Scientist: The target is the laminin G-like domain of human contactin-associated protein-like 2: NAASFPNPSSYLHFSTFQGETSADISFYFKTLTPWGVFLENMGKEDFIKLELKSATEVSFSFDVGNGPVEIVVRSPTPLNDDQWHRVTAERNVKQASLQVDRLPQQIRKAPTEGHTRLELYSQLFVGGAGGQQGFLGCIRSLRMNGVTLDLEERAKVTSGFISGC

The starting design is a 73-residue minibinder: MIEEARALLREAGLSESDVEPFLRQLRRGLRENANRGVSEDEILRQRLPMFAYAPGVAEPLQAALRRLEELRQ

Backbone model:
Amino acid sequence: NAASFPNPSSYLHFSTFQGETSADISFYFKTLTPWGVFLENMGKEDFIKLELKSATEVSFSFDVGNGPVEIVVRSPTPLNDDQWHRVTAERNVKQASLQVDRLPQQIRKAPTEGHTRLELYSQLFVGGAGGQQGFLGCIRSLRMNGVTLDLEERAKVTSGFISGC
Amino acid sequence: MIEEARALLREAGLSESDVEPFLRQLRRGLRENANRGVSEDEILRQRLPMFAYAPGVAEPLQAALRRLEELRQ
């Protein structure tokens, strides 16, 4: 279950992510560029975002109302090598984590006080919302909170996309 | 750019309460991309579509996007 994102202005959109108290997100990506937003969903002040920030850095960031939090996994080798890489990101009221392939998992503990709910308003965008920061390449097996998003179906009904990789 | 976007969205019929969330996320996008060589127009183009499918505001937001594209072209 995969889609090819043929240019940086290409994106797919889905219903608002239902991840108020927890997030469990996983997918594989393959790319030749050193950047790209994998997914993003925004609320009034809240957001959740996964992106390739450089050839060696994957970033998981979010804000539930306490200010932004960012977790970065740094790879010793470039991730834009046209090979599949697995990303797993998790968040709950106690902590958040990010893992890429078999690299050491990075963890950030939640504060003991403050907001805990991720309140989103926009739709979920996969591949970014276009522009120079949009993802180029392939994404497959995107799961969010136990639901596999149907990338193939959405790509088939979105102009300018190629289902599969 | 922020006040221009506000004015166009308000002219398109959106209330201040509907406009403010978009402007907050636009400001965040500008801040996050300040040193990446991404123009303010490009940040606006990336952010506006994310809200254009929100219930009750889609049509005015899409109209505002078309007007902003015309002004920049």

Where do they meet?

Colleague: Binder helix 2 lies against the target loop from Gly43 to Asp46, while helix 3 covers target Met42 and Phe125, beside Glu40. All structures and binding outcomes here are computed, and none comes from an assay.

Scientist: What about a candidate with the binder replacements Pro21Ala, Tyr53Gly and Leu68Phe?

Colleague: Pro21 touches target Lys44, Tyr53 rests on target His13, Gln123 and Phe125, and Leu68 has no lasting target contact. Together the replacements give a predicted gain, making this the working design. Ala21 still touches Lys44, Gly53 only grazes Gln123, and Phe68 stays off the interface. Alanine may suit the helix better than proline, but no replacement is isolated.

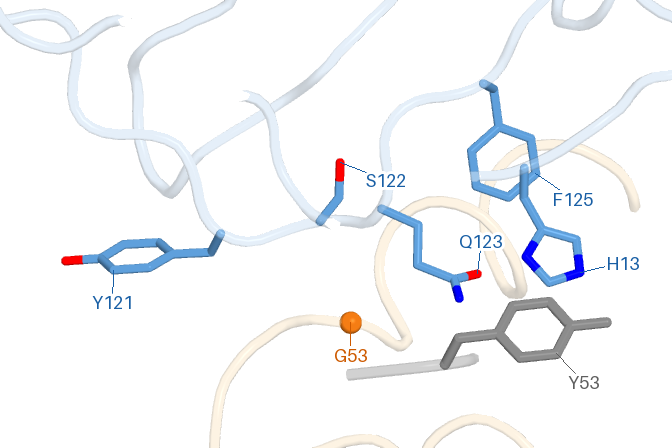
Tyr53Gly beside target His13, Gln123 and Phe125, with the old side chain gray, the new residue orange and target residues blue. Only one of the repeated predictions is pictured each time, with dashes for its possible hydrogen bonds; a bond that most other predictions lack is treated as absent in the text.

Scientist: And adding Gln25His and Pro49Glu?

Colleague: Gln25 touches target Met42 and hydrogen-bonds to the loop backbone; Pro49 skims target Tyr11, Gln123 and Phe125. The pair brings a predicted gain and is kept. His25 still grips Met42 and the loop, while Glu49 hydrogen-bonds to Tyr11 and lies against Phe125. That fuller contact, or removing a helical proline, may explain it.

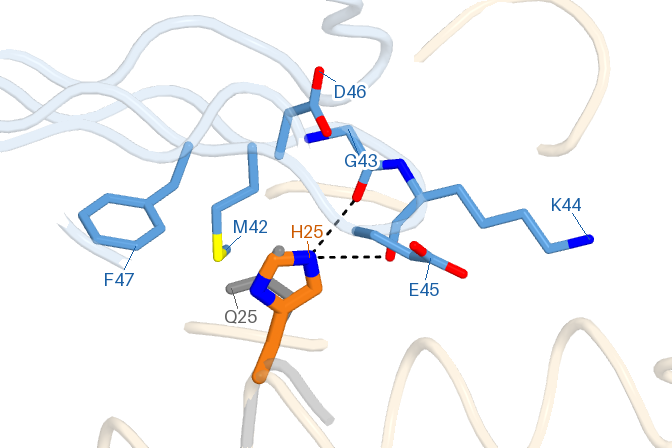
Gln25His beside target Met42 through Phe47.

Scientist: What do Ser17Glu, Ala21Asp and Gly53Leu do?

Colleague: Ser17 hydrogen-bonds to target Lys44, Ala21 touches it, and Gly53 grazes target Gln123. The predicted loss is large, so the working design stands. Both acids form salt bridges with Lys44 and Leu53 reaches target His13 and Gln123, but binder Arg24 loses its bridge to target Glu45, and binder Met50 leaves target Glu40. The new contacts may come at the expense of overall fit.

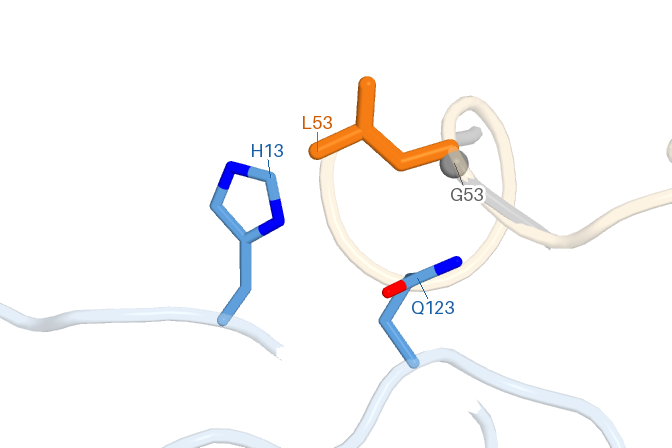
Gly53Leu beside target His13 and Gln123.

Scientist: And just Ser17Glu and Ala21Asp?

Colleague: Replacing only those two partners of target Lys44 also gives a large predicted loss, so Leu53 is not needed for the damage. Asp21 bridges to Lys44, Glu17 hardly reaches it, and the same Arg24 and Met50 contacts disappear. Perhaps this already acidic stretch of binder tolerates more negative charge poorly. Neither is kept.

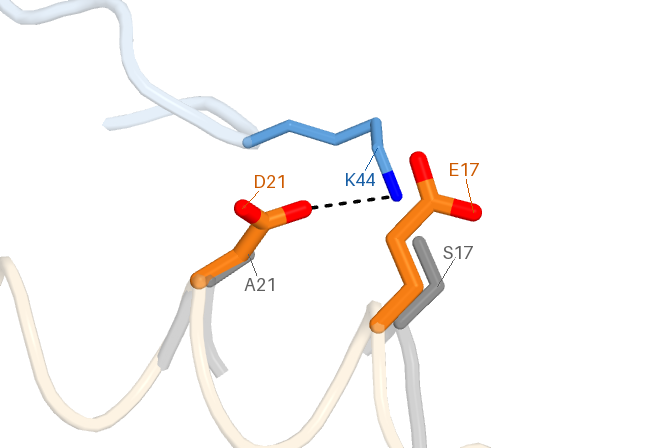
Ala21Asp and Ser17Glu beside target Lys44.

Scientist: How about Ser17Lys, His25Gln, Glu49Phe and Glu69Asp?

Colleague: Ser17 bonds to target Lys44, His25 holds target Met42 and the loop, Glu49 meets target Tyr11 and Phe125, and Glu69 has no lasting target contact. The prediction is about level, and nothing carries forward. Gln25 bonds to the loop backbone, Phe49 lies against both aromatic rings, Lys17 approaches the like-charged Lys44, and Asp69 stays clear. Opposing effects could be cancelling.

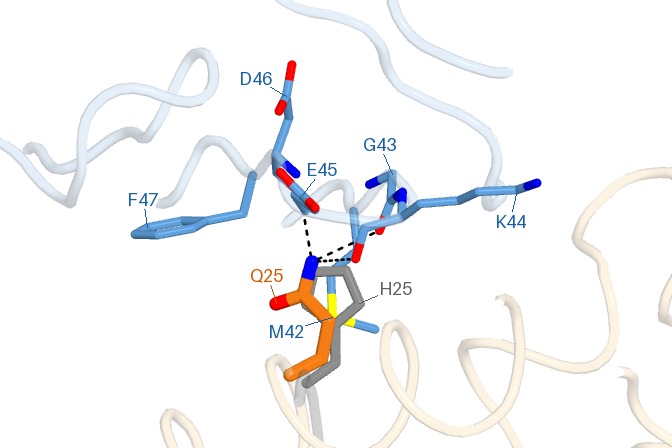
His25Gln beside target Met42 through Phe47.

Scientist: What about His25Gln and Glu49Phe alone?

Colleague: His25 again starts on the target loop, and Glu49 on target Tyr11 and Phe125. Predicted binding is essentially unchanged, so the working design stays. Gln25 bonds to the backbone of target Gly43 and Asp46, while Phe49 trades a hydrogen bond for aromatic packing, apparently an even exchange overall.

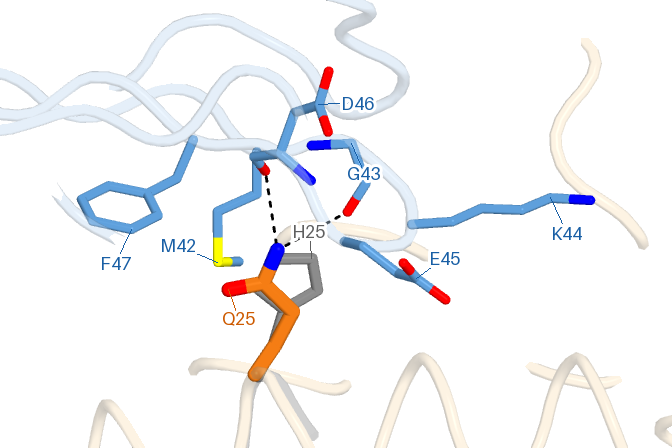
His25Gln with target Met42, Gly43 and Asp46 among the residues drawn.

Scientist: And His25Ile, Gln46Tyr, Arg47Val and Met50Trp?

Colleague: His25 holds the target loop, Gln46 touches target Tyr11, Phe125 and Ala129, Arg47 bridges to target Glu40, and Met50 covers target Glu40, Met42 and Phe125. A large predicted loss rules this candidate out. No reliable bound arrangement emerges, so its contacts are unknown. Removing polar anchors while adding bulky rings plausibly spoils the fit.

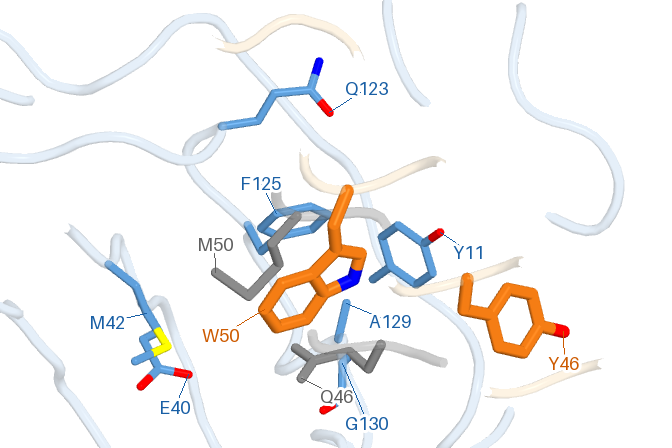
Met50Trp and Gln46Tyr with target Tyr11, Glu40, Met42 and Phe125.

Scientist: Suppose His25Gln and Glu49Phe come with Glu42Ala and Leu61Val?

Colleague: His25 and Glu49 hold the target's loop and aromatic pair, Glu42 grazes target Gly131, and Leu61 is off the interface. This yields a predicted gain and becomes the working design. Gln25 bonds to the loop, Phe49 covers the aromatics, Ala42 touches target Gln132, and Val61 stays clear. Binder Gln46 now hydrogen-bonds to target Gln133. Since the first two replacements are neutral as a pair, Ala42 or Val61 probably matters, perhaps in combination with them.

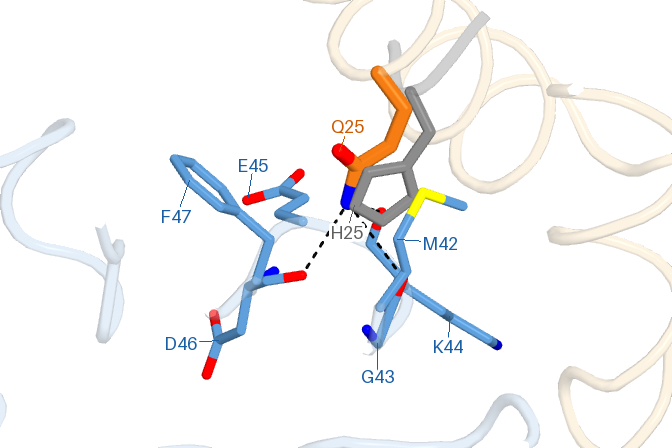
His25Gln beside target Met42, Gly43, Lys44 and Asp46.

Scientist: What happens with Arg36Ser and Ala42Glu?

Colleague: Arg36 lies on target Trp35, bridges to target Glu51 and bonds to the backbone of target Lys53; Ala42 touches target Gln132. The result is a large predicted loss, and both are dropped. Ser36 bonds to target Gln133 instead, and Glu42 has no lasting target contact. Serine likely cannot replace arginine's reach and charge, though Glu42 may share the blame.

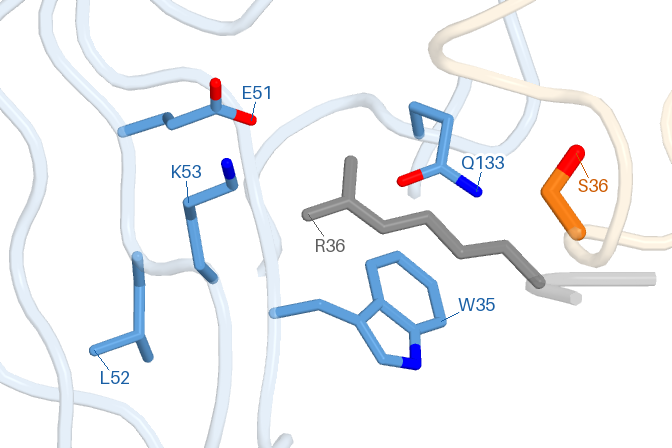
Arg36Ser with target Trp35, Glu51, Lys53 and Gln133.

Scientist: And Ala21Pro, Ala34Pro and Gly53Phe?

Colleague: Ala21 touches target Lys44, Ala34 sits in a loop off the interface, and Gly53 now skims target Tyr121 and Ser122. A predicted loss leaves the working design in place. Pro21 keeps the Lys44 contact, Pro34 makes none, and Phe53 covers target His13, Gln123 and Phe125. The prolines may strain the backbone, though the ring's own effect is unresolved.

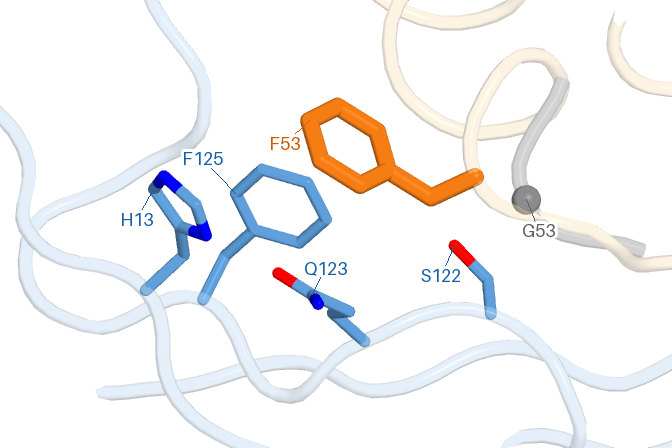
Gly53Phe beside target His13, Ser122, Gln123 and Phe125.

Scientist: How do Arg28Lys and Gln46Trp fare?

Colleague: Arg28 bridges to target Glu40 and rests on target Phe47; Gln46 touches target Ala129 and bonds to target Gln133. They produce a large predicted loss and are discarded. Lys28 keeps arginine's partners, while Trp46 leaves Gln133 and spreads over target Tyr11, Phe125 and Gly128 through Gly130. Binder Arg36 also leaves target Trp35. Tryptophan's bulk may shift the binder, but lysine could contribute too.

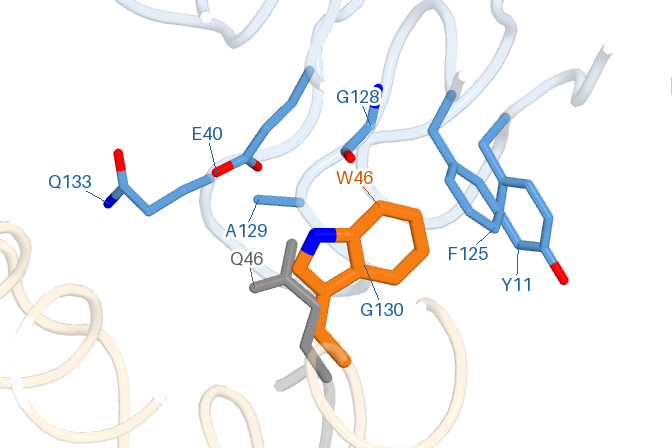
Gln46Trp with target Tyr11, Phe125, Ala129 and Gln133.

Scientist: What about Gln46Ser, Gly53Tyr and Leu65Met?

Colleague: Gln46 meets target Ala129 and Gln133, Gly53 skims target Tyr121 and Ser122, and Leu65 is off the interface. The prediction hardly moves, so none is kept. Ser46 bonds to the Ala129 backbone, Tyr53 touches target Gln123, and Met65 stays clear. A small polar residue seems tolerable at binder position 46, and a ring at 53 offers no evident advantage.

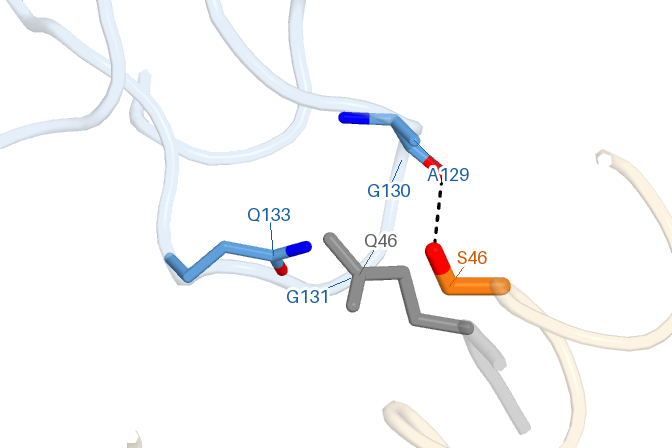
Gln46Ser beside target Ala129, Gly130, Gly131 and Gln133.

Scientist: And Ala21Tyr, Gln25Leu, Arg28Tyr and Gln46Trp?

Colleague: Ala21 and Gln25 meet the target's Lys44 loop, Arg28 holds target Glu40 and Phe47, and Gln46 meets target Ala129 and Gln133. This candidate is set aside with a large predicted loss. Its placement is too uncertain to assign contacts. Leucine cannot make glutamine's side-chain hydrogen bonds, nor tyrosine arginine's salt bridge, and the added bulk may compound that.

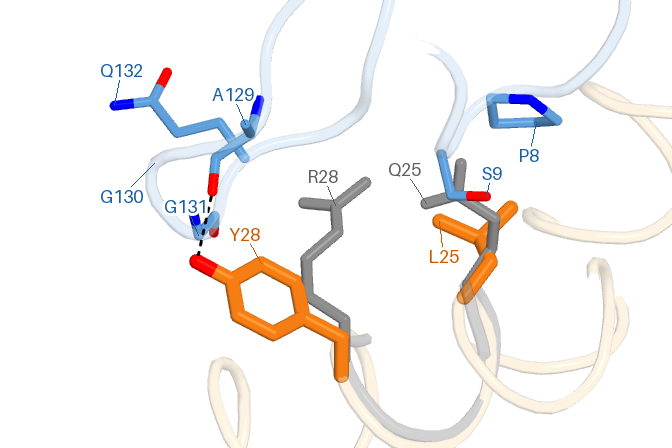
Arg28Tyr and Gln25Leu, with the old binder laid onto the new pose, near target Pro8, Ser9 and Ala129 through Gln132.

Scientist: What do Val19Ile and Glu69Asp do?

Colleague: Neither Val19 in helix 2 nor Glu69 in helix 4 steadily touches the target. There is a predicted gain, and both are kept. The new residues also stay off the interface, so contacts do not explain it; improved packing within the binder is one possibility.

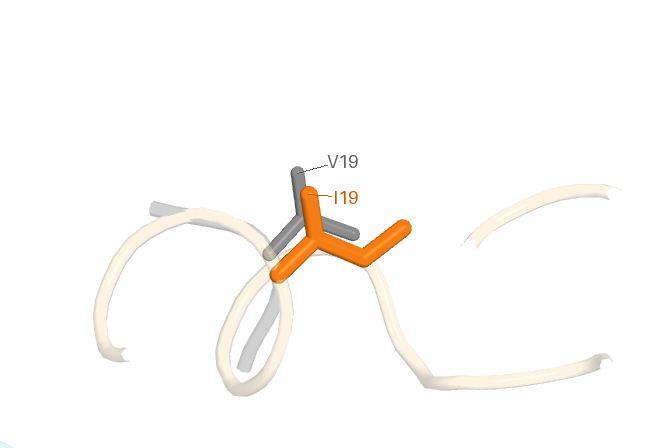
Val19Ile, with no target residue close enough to draw.

Scientist: Which design is best overall?

Colleague: That one, with a large predicted gain over the start and a confidently modelled interface. It carries Val19Ile, Pro21Ala, Glu42Ala, Pro49Phe, Tyr53Gly, Leu61Val, Leu68Phe and Glu69Asp: MIEEARALLREAGLSESDIEAFLRQLRRGLRENANRGVSEDAILRQRLFMFAGAPGVAEPVQAALRRFDELRQ

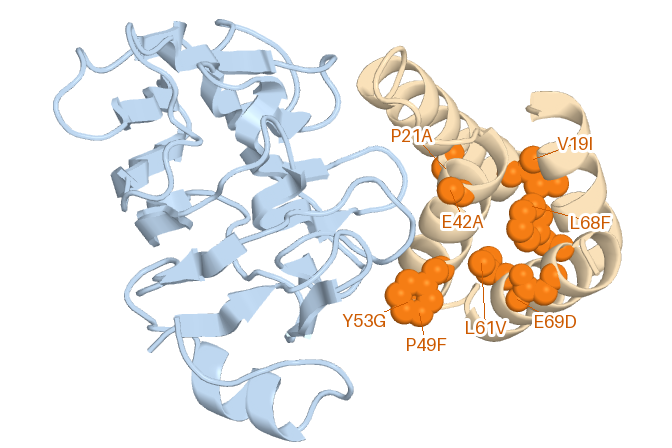
The final complex, with the target pale blue, the binder pale orange and side chains that differ from the start as orange spheres.

Scientist: So what does this target want from a binder?

Colleague: The predictions favor a hydrophobic center with polar anchors around it. Binder Phe49, Met50 and Phe51 cover target Tyr11, Phe125 and Met42, though glutamate also serves at 49. Binder position 25 suits glutamine or histidine, which bond to the target loop's backbone. Binder Arg28 and Arg47 pair with target Glu40, binder Glu32 with target Lys49, and binder Arg36 with target Glu51 and Trp35. Alanine fits at binder positions 21 and 42, and glutamine or serine at 46.

They disfavor acids at binder positions 17 and 21 together, despite the nearby target Lys44, and combinations that put large rings at 46, remove the polar anchors or add prolines at 21 and 34. Because the replacements come in groups, these preferences for individual positions remain inferences.